Engineer: What surface of the target does the binder cover?

Analyst: A patch of helix, strand and loop on a bacterial DUF5615 domain-containing protein, with both charged and hydrophobic side chains. The binder is a nanobody. All structures and binding effects here are computed, not measured in a laboratory.

Engineer: The target sequence is: MRIILDENVDRRLKRGFAEEYEVVTVAEVGWAGKKDGELLRLAEKDFDALVSTDRGIPHQQNLSRFDLAVVLLRAKSNALEDLVPLMDEVNASLGSLEPGPVVRVPRGDR

The starting nanobody is: QVQLQESGGGLVQAGGSLRLSCAASGRTDSIDSMGWFRQAPGKEREFVATITYSSGRTYYTDSVKGRFTISRDNAKNTVYLQMNSLKPDDTAVYYCAADALDDDDDSGNYGQYYWGQGTQVTVSS

This is the structural model for those sequences.
Amino acid sequence: MRIILDENVDRRLKRGFAEEYEVVTVAEVGWAGKKDGELLRLAEKDFDALVSTDRGIPHQQNLSRFDLAVVLLRAKSNALEDLVPLMDEVNASLGSLEPGPVVRVPRGDR
Amino acid sequence: QVQLQESGGGLVQAGGSLRLSCAASGRTDSIDSMGWFRQAPGKEREFVATITYSSGRTYYTDSVKGRFTISRDNAKNTVYLQMNSLKPDDTAVYYCAADALDDDDDSGNYGQYYWGQGTQVTVSS
């Protein structure tokens, strides 16, 4: 499974992913600064999931048009120490991806 | 810690070829990917190419596709950039980069992005 980290995700979060996942950043593949729609079109060709903290993506894009899962990280900040605790749930979600374009971590009101 | 040493830069006429090398040393088992960036005078550093260590997949900026090839020698921890059909616009300092995800950092620092010192590539018309 190939995963791309959006620009707003600290690249050191790669360490928190399970070893079987191939993880790269938007910067590593030369897509820094791409708008969300262009990023989604580029990513769906080569990746299975995009991980982002941009809560606006589901409201601004029709994600059903893309063959790409979007994992939204919902932490109190984008700081690495606030994202790392989410990684057990992120890894579990990636291992059992459900039909649908968006996975929120942590889950909704649960 | 990772150290990166670039080589292979120089002066070449347009249409010519160069092969850049980047040797990694130190904690090379933590390297997740390696790649090349370049910076022309007065411009921001820009992405050129990346190769991943897990699968060997390669990524290129559009302006070099079909002309540049990134490759890796796993036995030597070395990454190469074969640059063919060089153009004056390719003139820049080329930097090797490595994304290393260290697992023994007691401070909670899980890794660092490392840069080489750069090698000059000059393409004359």

How do they meet?

Analyst: Numbering runs sequentially along each chain, without an antibody scheme. The binder's CDR1 meets target K14 and E28, while CDR2 reaches R2, E22, E28, V29, D46 and F47. CDR3 lies against R11, K14, R15 and E28. The binder's own F47, in the framework, rests on target V29 and G30.

Engineer: Does a mutant with S54->V and Y59->N, both in CDR2, attach better than the start?

Analyst: No, it is predicted to attach less well. Binder S54 only grazes target E22, but Y59 lies against target V29 and F47. Small, polar asparagine probably covers that hydrophobic pair poorly, though the mutant has no reliable pose to confirm it.

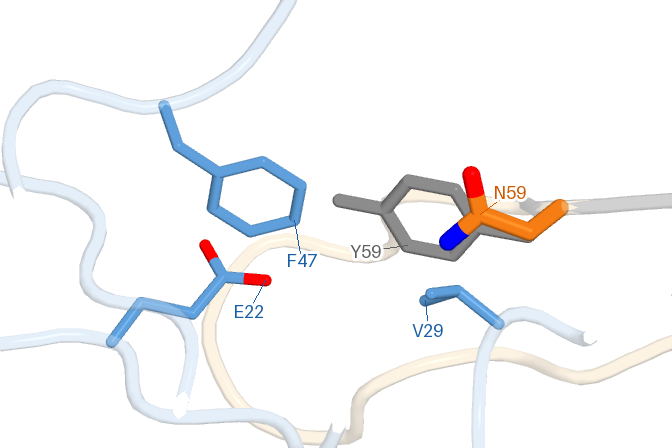
Y59->N overlaid on the earlier pose near target E22, V29 and F47, with the old side chain gray, the new one orange and target residues blue. In every panel, a dashed line is a polar contact in that particular model; the discussion ignores those that don't recur across predictions.

Engineer: Does binding survive D32->S in CDR1 with D99->K and Y113->R in CDR3?

Analyst: No, predicted binding weakens. Binder D32 forms a salt bridge with target K14, and D99 with both R11 and K14, while Y113 hardly reaches the target. Trading two acids away and adding two bases plausibly causes repulsion, but the new contacts are uncertain.

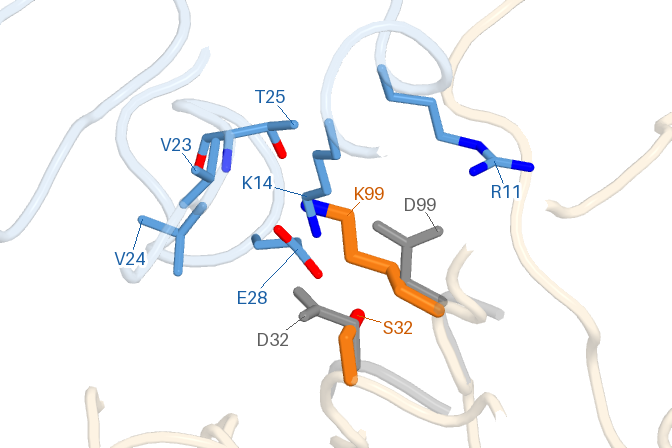
D99->K and D32->S overlaid on the earlier pose near target R11, K14 and E28.

Engineer: If built, would a mutant with Y59->K and G111->S beat the start?

Analyst: Probably not; it is expected to fall short, and it finds no dependable placement. Lysine puts a charge where a ring covers target V29 and F47, a likely mismatch. CDR3's G111 merely brushes target R11, but its change could matter too.

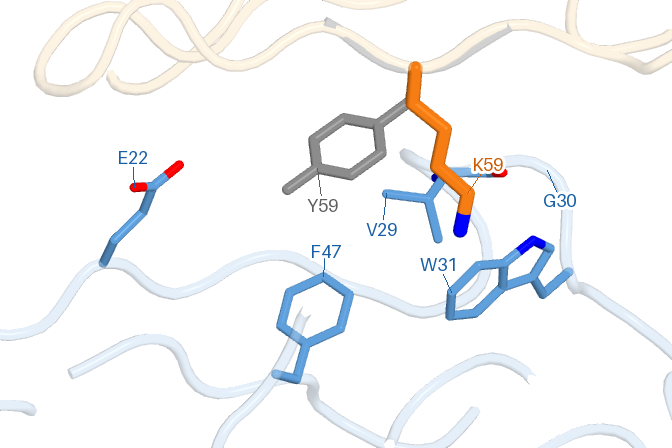
Y59->K overlaid on the earlier pose near target V29, W31 and F47.

Engineer: Would T52->N, S54->I and D99->L make a stronger or weaker binder?

Analyst: Weaker, by prediction. Binder T52 and S54 only skim the target strand around E22, whereas leucine at 99 cannot keep the salt bridges to target R11 and K14. With three changes and no trustworthy pose, the cause stays open.

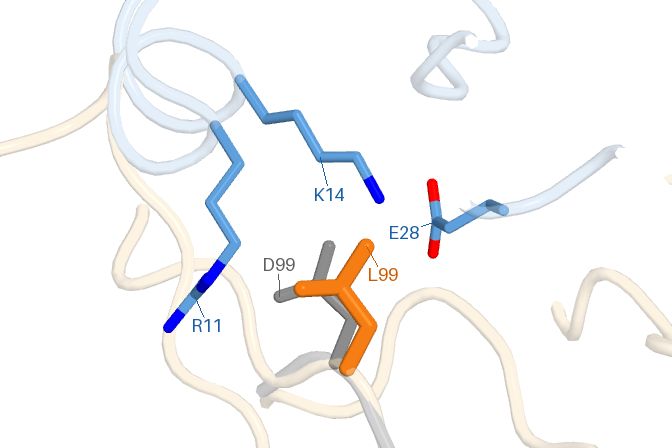
D99->L overlaid on the earlier pose near target R11, K14 and E28.

Engineer: Which way does binding move with D99->L and Y113->R?

Analyst: Downward in the prediction, again without a settled pose. The binder gives up the same salt bridges and adds a positive charge near target R11, which may be unwelcome together.

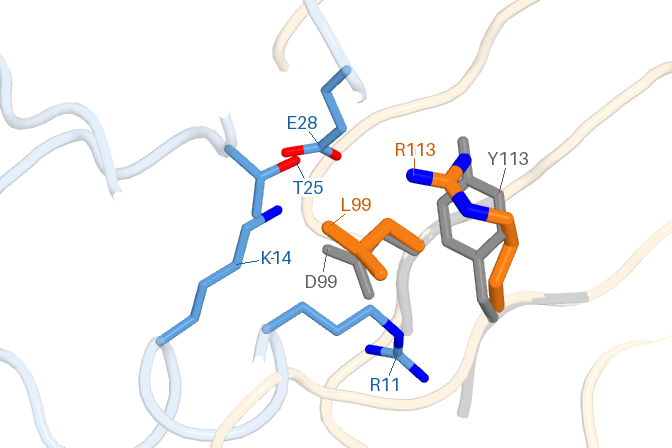
D99->L and Y113->R overlaid on the earlier pose near target R11, K14 and E28.

Engineer: Does the binder attach better with D32->Y, T52->D and S55->A?

Analyst: No, computed binding is weaker, and the arrangement is unclear. The changes remove binder D32's salt bridge to target K14 and S55's hydrogen bond to target E22. The acid at 52 might also repel E22.

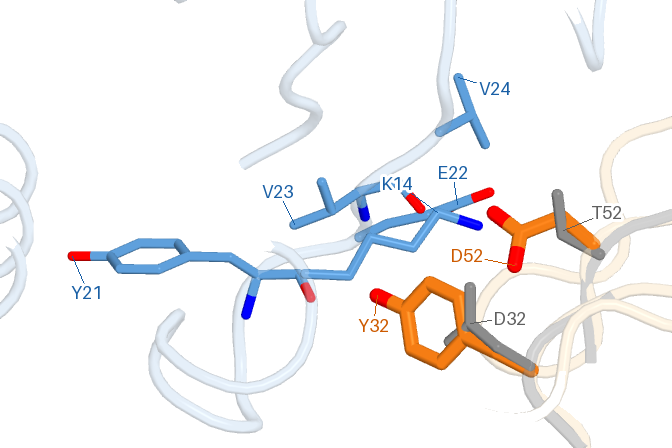
D32->Y and T52->D overlaid on the earlier pose near target K14, E22 and V24.

Engineer: Does binding hold up under D32->P, T52->I and, in CDR3, L101->Y?

Analyst: Yes, and it is predicted to improve. Binder I52 packs against target E22 and V24, which threonine only skims. Y101 keeps leucine's packing on target K14 and adds a hydrogen bond to it. P32 gives up the K14 salt bridge but also removes an acid near target E28. These effects seem together to outweigh the losses, which include binder Q112's backbone hydrogen bond to target R11. All three changes carry forward as the best design so far.

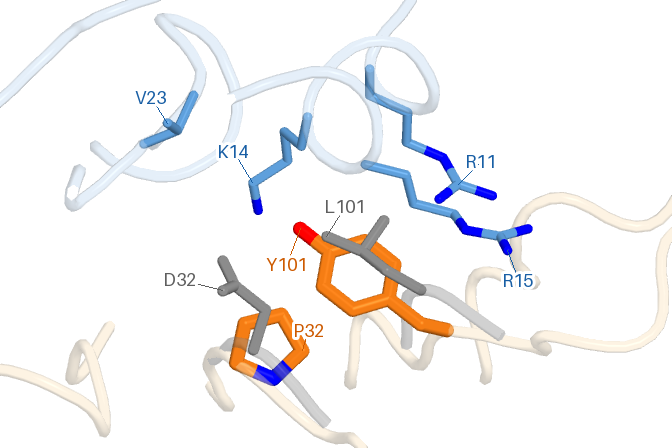
L101->Y and D32->P near target R11, K14 and R15.

Engineer: Would a mutant adding Y59->F, N109->Y and Y110->K beat that design?

Analyst: Most likely yes, by prediction. In that design, binder Y59 packs on target V29, W31 and F47 and hydrogen-bonds to D46. Phenylalanine loses the bond but packs on all four, and binder R57 gains a hydrogen bond to D46's backbone.

In CDR3, K110 gives up tyrosine's contacts with target R15 and L80, while position 109 goes from no lasting contact to a ring against target L13, R15, G16, L80 and V84. That broader hydrophobic cover may help, though no change is isolated. All three are kept.

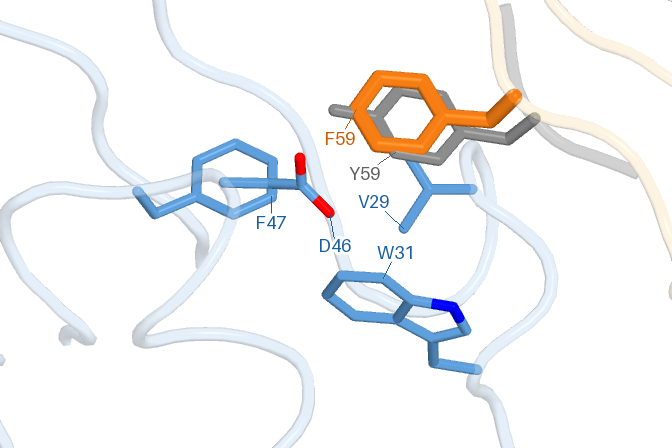
Y59->F near target V29, W31, D46 and F47.

Engineer: Is a mutant with T50->V, D99->N and Y101->V stronger or weaker?

Analyst: Much weaker, as modelled, with no clear pose. In CDR2, valine lacks the hydroxyl that binder T50 offers to target E28's backbone. N99 lacks the charge for target R11 and K14, and V101 lacks the ring that now lies on target R15. Any of these could contribute.

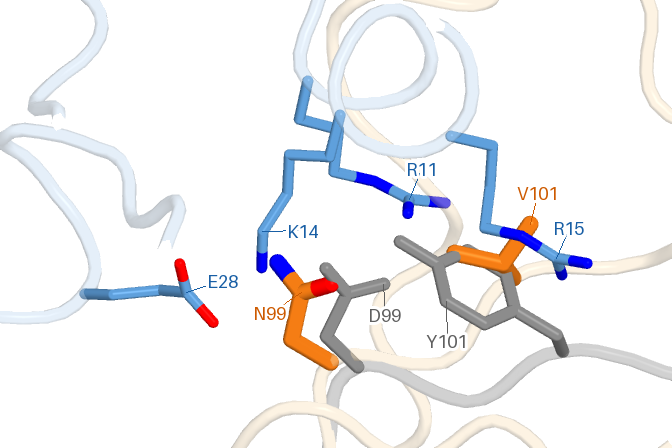
D99->N and Y101->V overlaid on the earlier pose near target R11, K14, R15 and E28.

Engineer: Where does binding go with F59->Y and A100->Q?

Analyst: Sharply downward, in the prediction. Binder Y59 regains its hydrogen bond to target D46. Binder R57 switches its salt bridge from target E22 to D46 and loses its bond to D46's backbone, and T50 stops packing on target E28. Neither residue at CDR3 position 100 holds a contact. These differences don't clearly explain so large a drop.

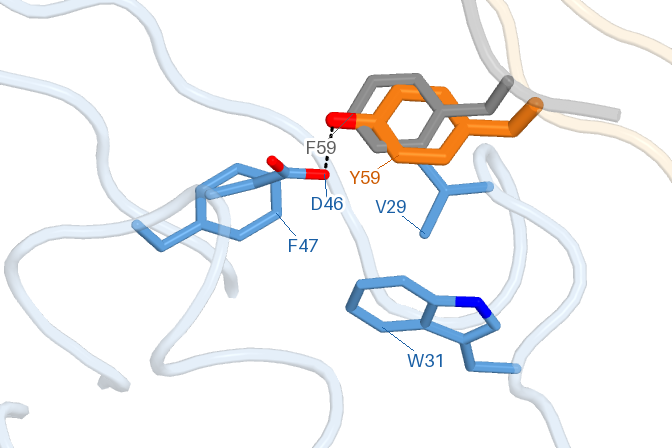
F59->Y near target V29, W31, D46 and F47.

Engineer: Does it attach better after F59->I and D105->W?

Analyst: No, it is predicted to attach far less well. Binder I59 keeps target V29, W31 and F47 but misses D46, and CDR3 position 105 has no stable contact either way. The pose shifts: binder P32 and S33 pack on target E28, but S33's hydrogen bond moves to E28's backbone, T50 loses its packing there, and framework F47 leaves target V29. A flat ring may seat the binder better than a branched chain.

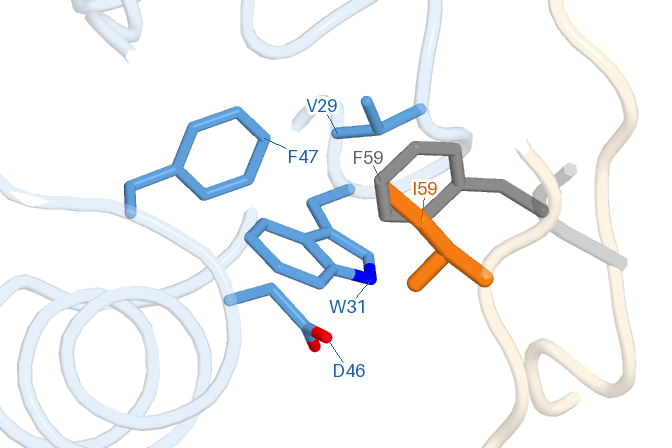
F59->I near target V29, W31, D46 and F47.

Engineer: Does binding survive S54->Q and G108->S?

Analyst: Yes, and the prediction improves. The longer binder Q54 packs on target E22, which serine only grazes. In CDR3, S108 loses glycine's faint touch on target R15, yet the backbones of binder D103, D104 and D105 all gain hydrogen bonds to R15. Serine may favor that loop shape, though the credit is shared. Both changes join the best design so far.

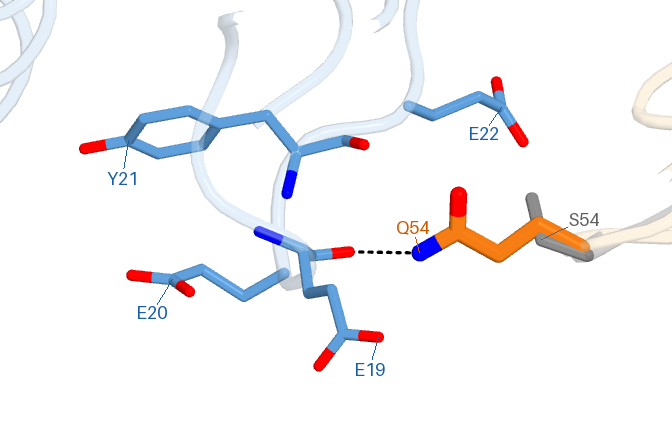
S54->Q near target E19, E20, Y21 and E22.

Engineer: Would a mutant with R57->F, Y101->F and G111->K beat it?

Analyst: Probably not; it is expected to fall far short. Binder F57 still packs on target R2, without arginine's like-charge repulsion, but loses the E22 salt bridge and the bond to D46's backbone. F101 spreads from target R15 to R11, R12 and K14, and K111 keeps glycine's backbone bond to R11. CDR3 gains other contacts too, but binder D103 through D105 release R15. The lost polar contacts apparently matter more than the added packing.

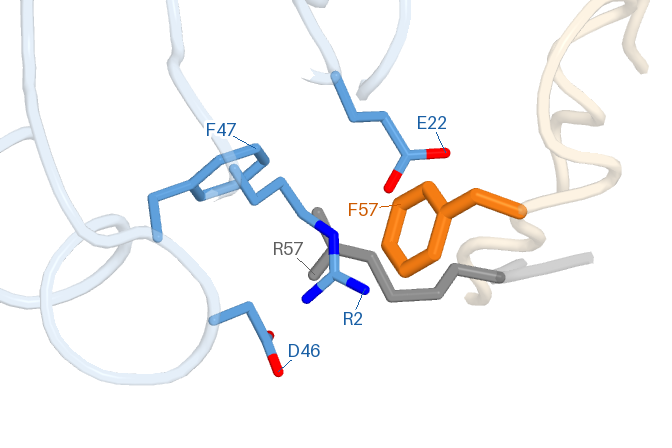
R57->F near target R2, E22, D46 and F47.

Engineer: Stronger or weaker with S33->G, F59->A and D105->T?

Analyst: Far weaker, by computation, and no pose is convincing. In CDR1, glycine removes the side chain that hydrogen-bonds to target E28. Alanine probably leaves target V29, W31 and F47 poorly covered. Binder D105 holds target R15 through its backbone, so threonine's effect is harder to judge.

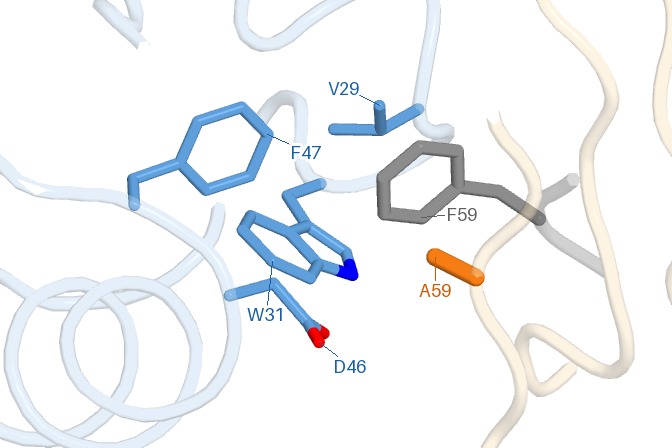
F59->A overlaid on the earlier pose near target V29, W31, D46 and F47.

Engineer: Which direction does binding take with F59->Y and D99->L?

Analyst: Predicted binding stays about flat, in a different pose. Binder Y59 packs on target V29, D46 and F47 but leaves W31. L99 trades the salt bridges for packing on target A27 and E28, and removes an acid beside E28, which may compensate. So neither F59 nor D99 appears indispensable, although neither change is kept.

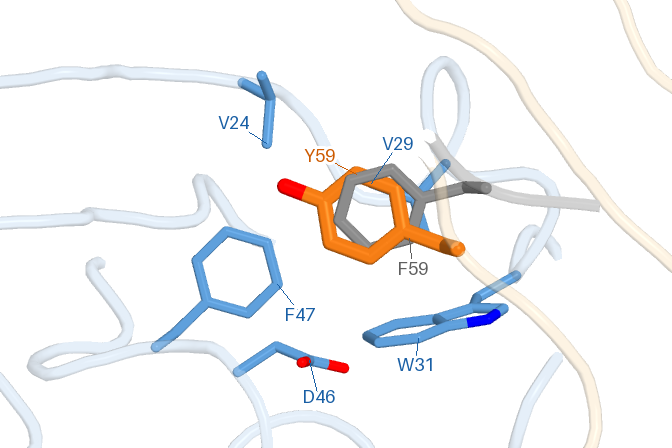
F59->Y near target V24, V29, W31, D46 and F47.

Engineer: Does the binder attach better with I52->L, D99->R and Y113->N?

Analyst: No, modelled binding is much weaker. Binder L52 preserves the packing on target E22 and V24, and N113 loses only faint contacts. R99 packs on target R11 and E28, but replaces the salt bridges with a like charge beside R11, a plausible penalty. The pose shifts, binder Y101 leaves target R15, and R57 swaps its salt bridge from target E22 to D46.

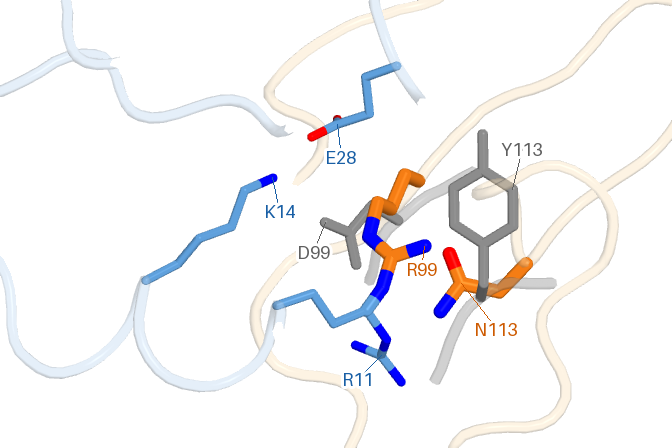
D99->R and Y113->N near target R11, K14 and E28.

Engineer: Which design is best overall?

Analyst: The one carrying D32->P, T52->I, S54->Q, Y59->F, L101->Y, G108->S, N109->Y and Y110->K. It is predicted to bind far better than the start, with moderate confidence in its interface.

Its sequence is: QVQLQESGGGLVQAGGSLRLSCAASGRTDSIPSMGWFRQAPGKEREFVATIIYQSGRTFYTDSVKGRFTISRDNAKNTVYLQMNSLKPDDTAVYYCAADAYDDDDDSSYKGQYYWGQGTQVTVSS

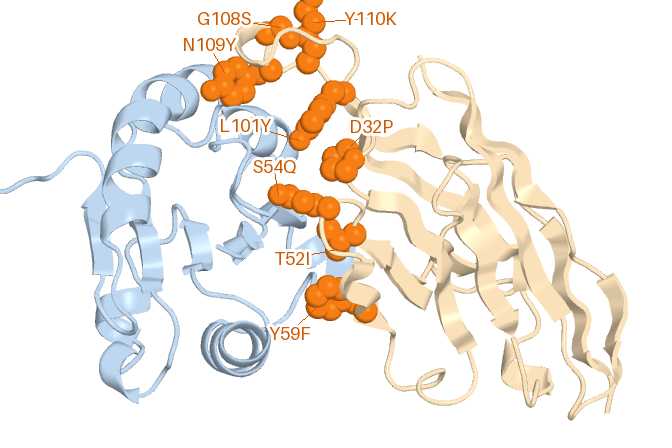
The whole final complex, with the target pale blue, the binder pale orange and side chains that differ from the start as orange spheres.

Engineer: What does this target want from a binder?

Analyst: The predictions favor aromatic cover in two places: binder F59 over target V29, W31 and F47, and binder Y109 over target L13, L80 and V84. Around target E22, they favor hydrophobic I52, the longer Q54, a hydroxyl at 55 and a positive R57. Small hydroxyl side chains at binder 33 and 50 hold target E28.

The target's basic helix suits an acid at binder 99 for R11 and K14, although leucine is tolerated in one combination. Target R15 is held by binder Y101, the backbone of 103 through 105 and a salt bridge from D106.

The predictions argue against a positive charge at 99, a nonaromatic residue at 59, and giving up polar anchors for extra packing. Since every mutant combines changes, these preferences are inferences from the combinations.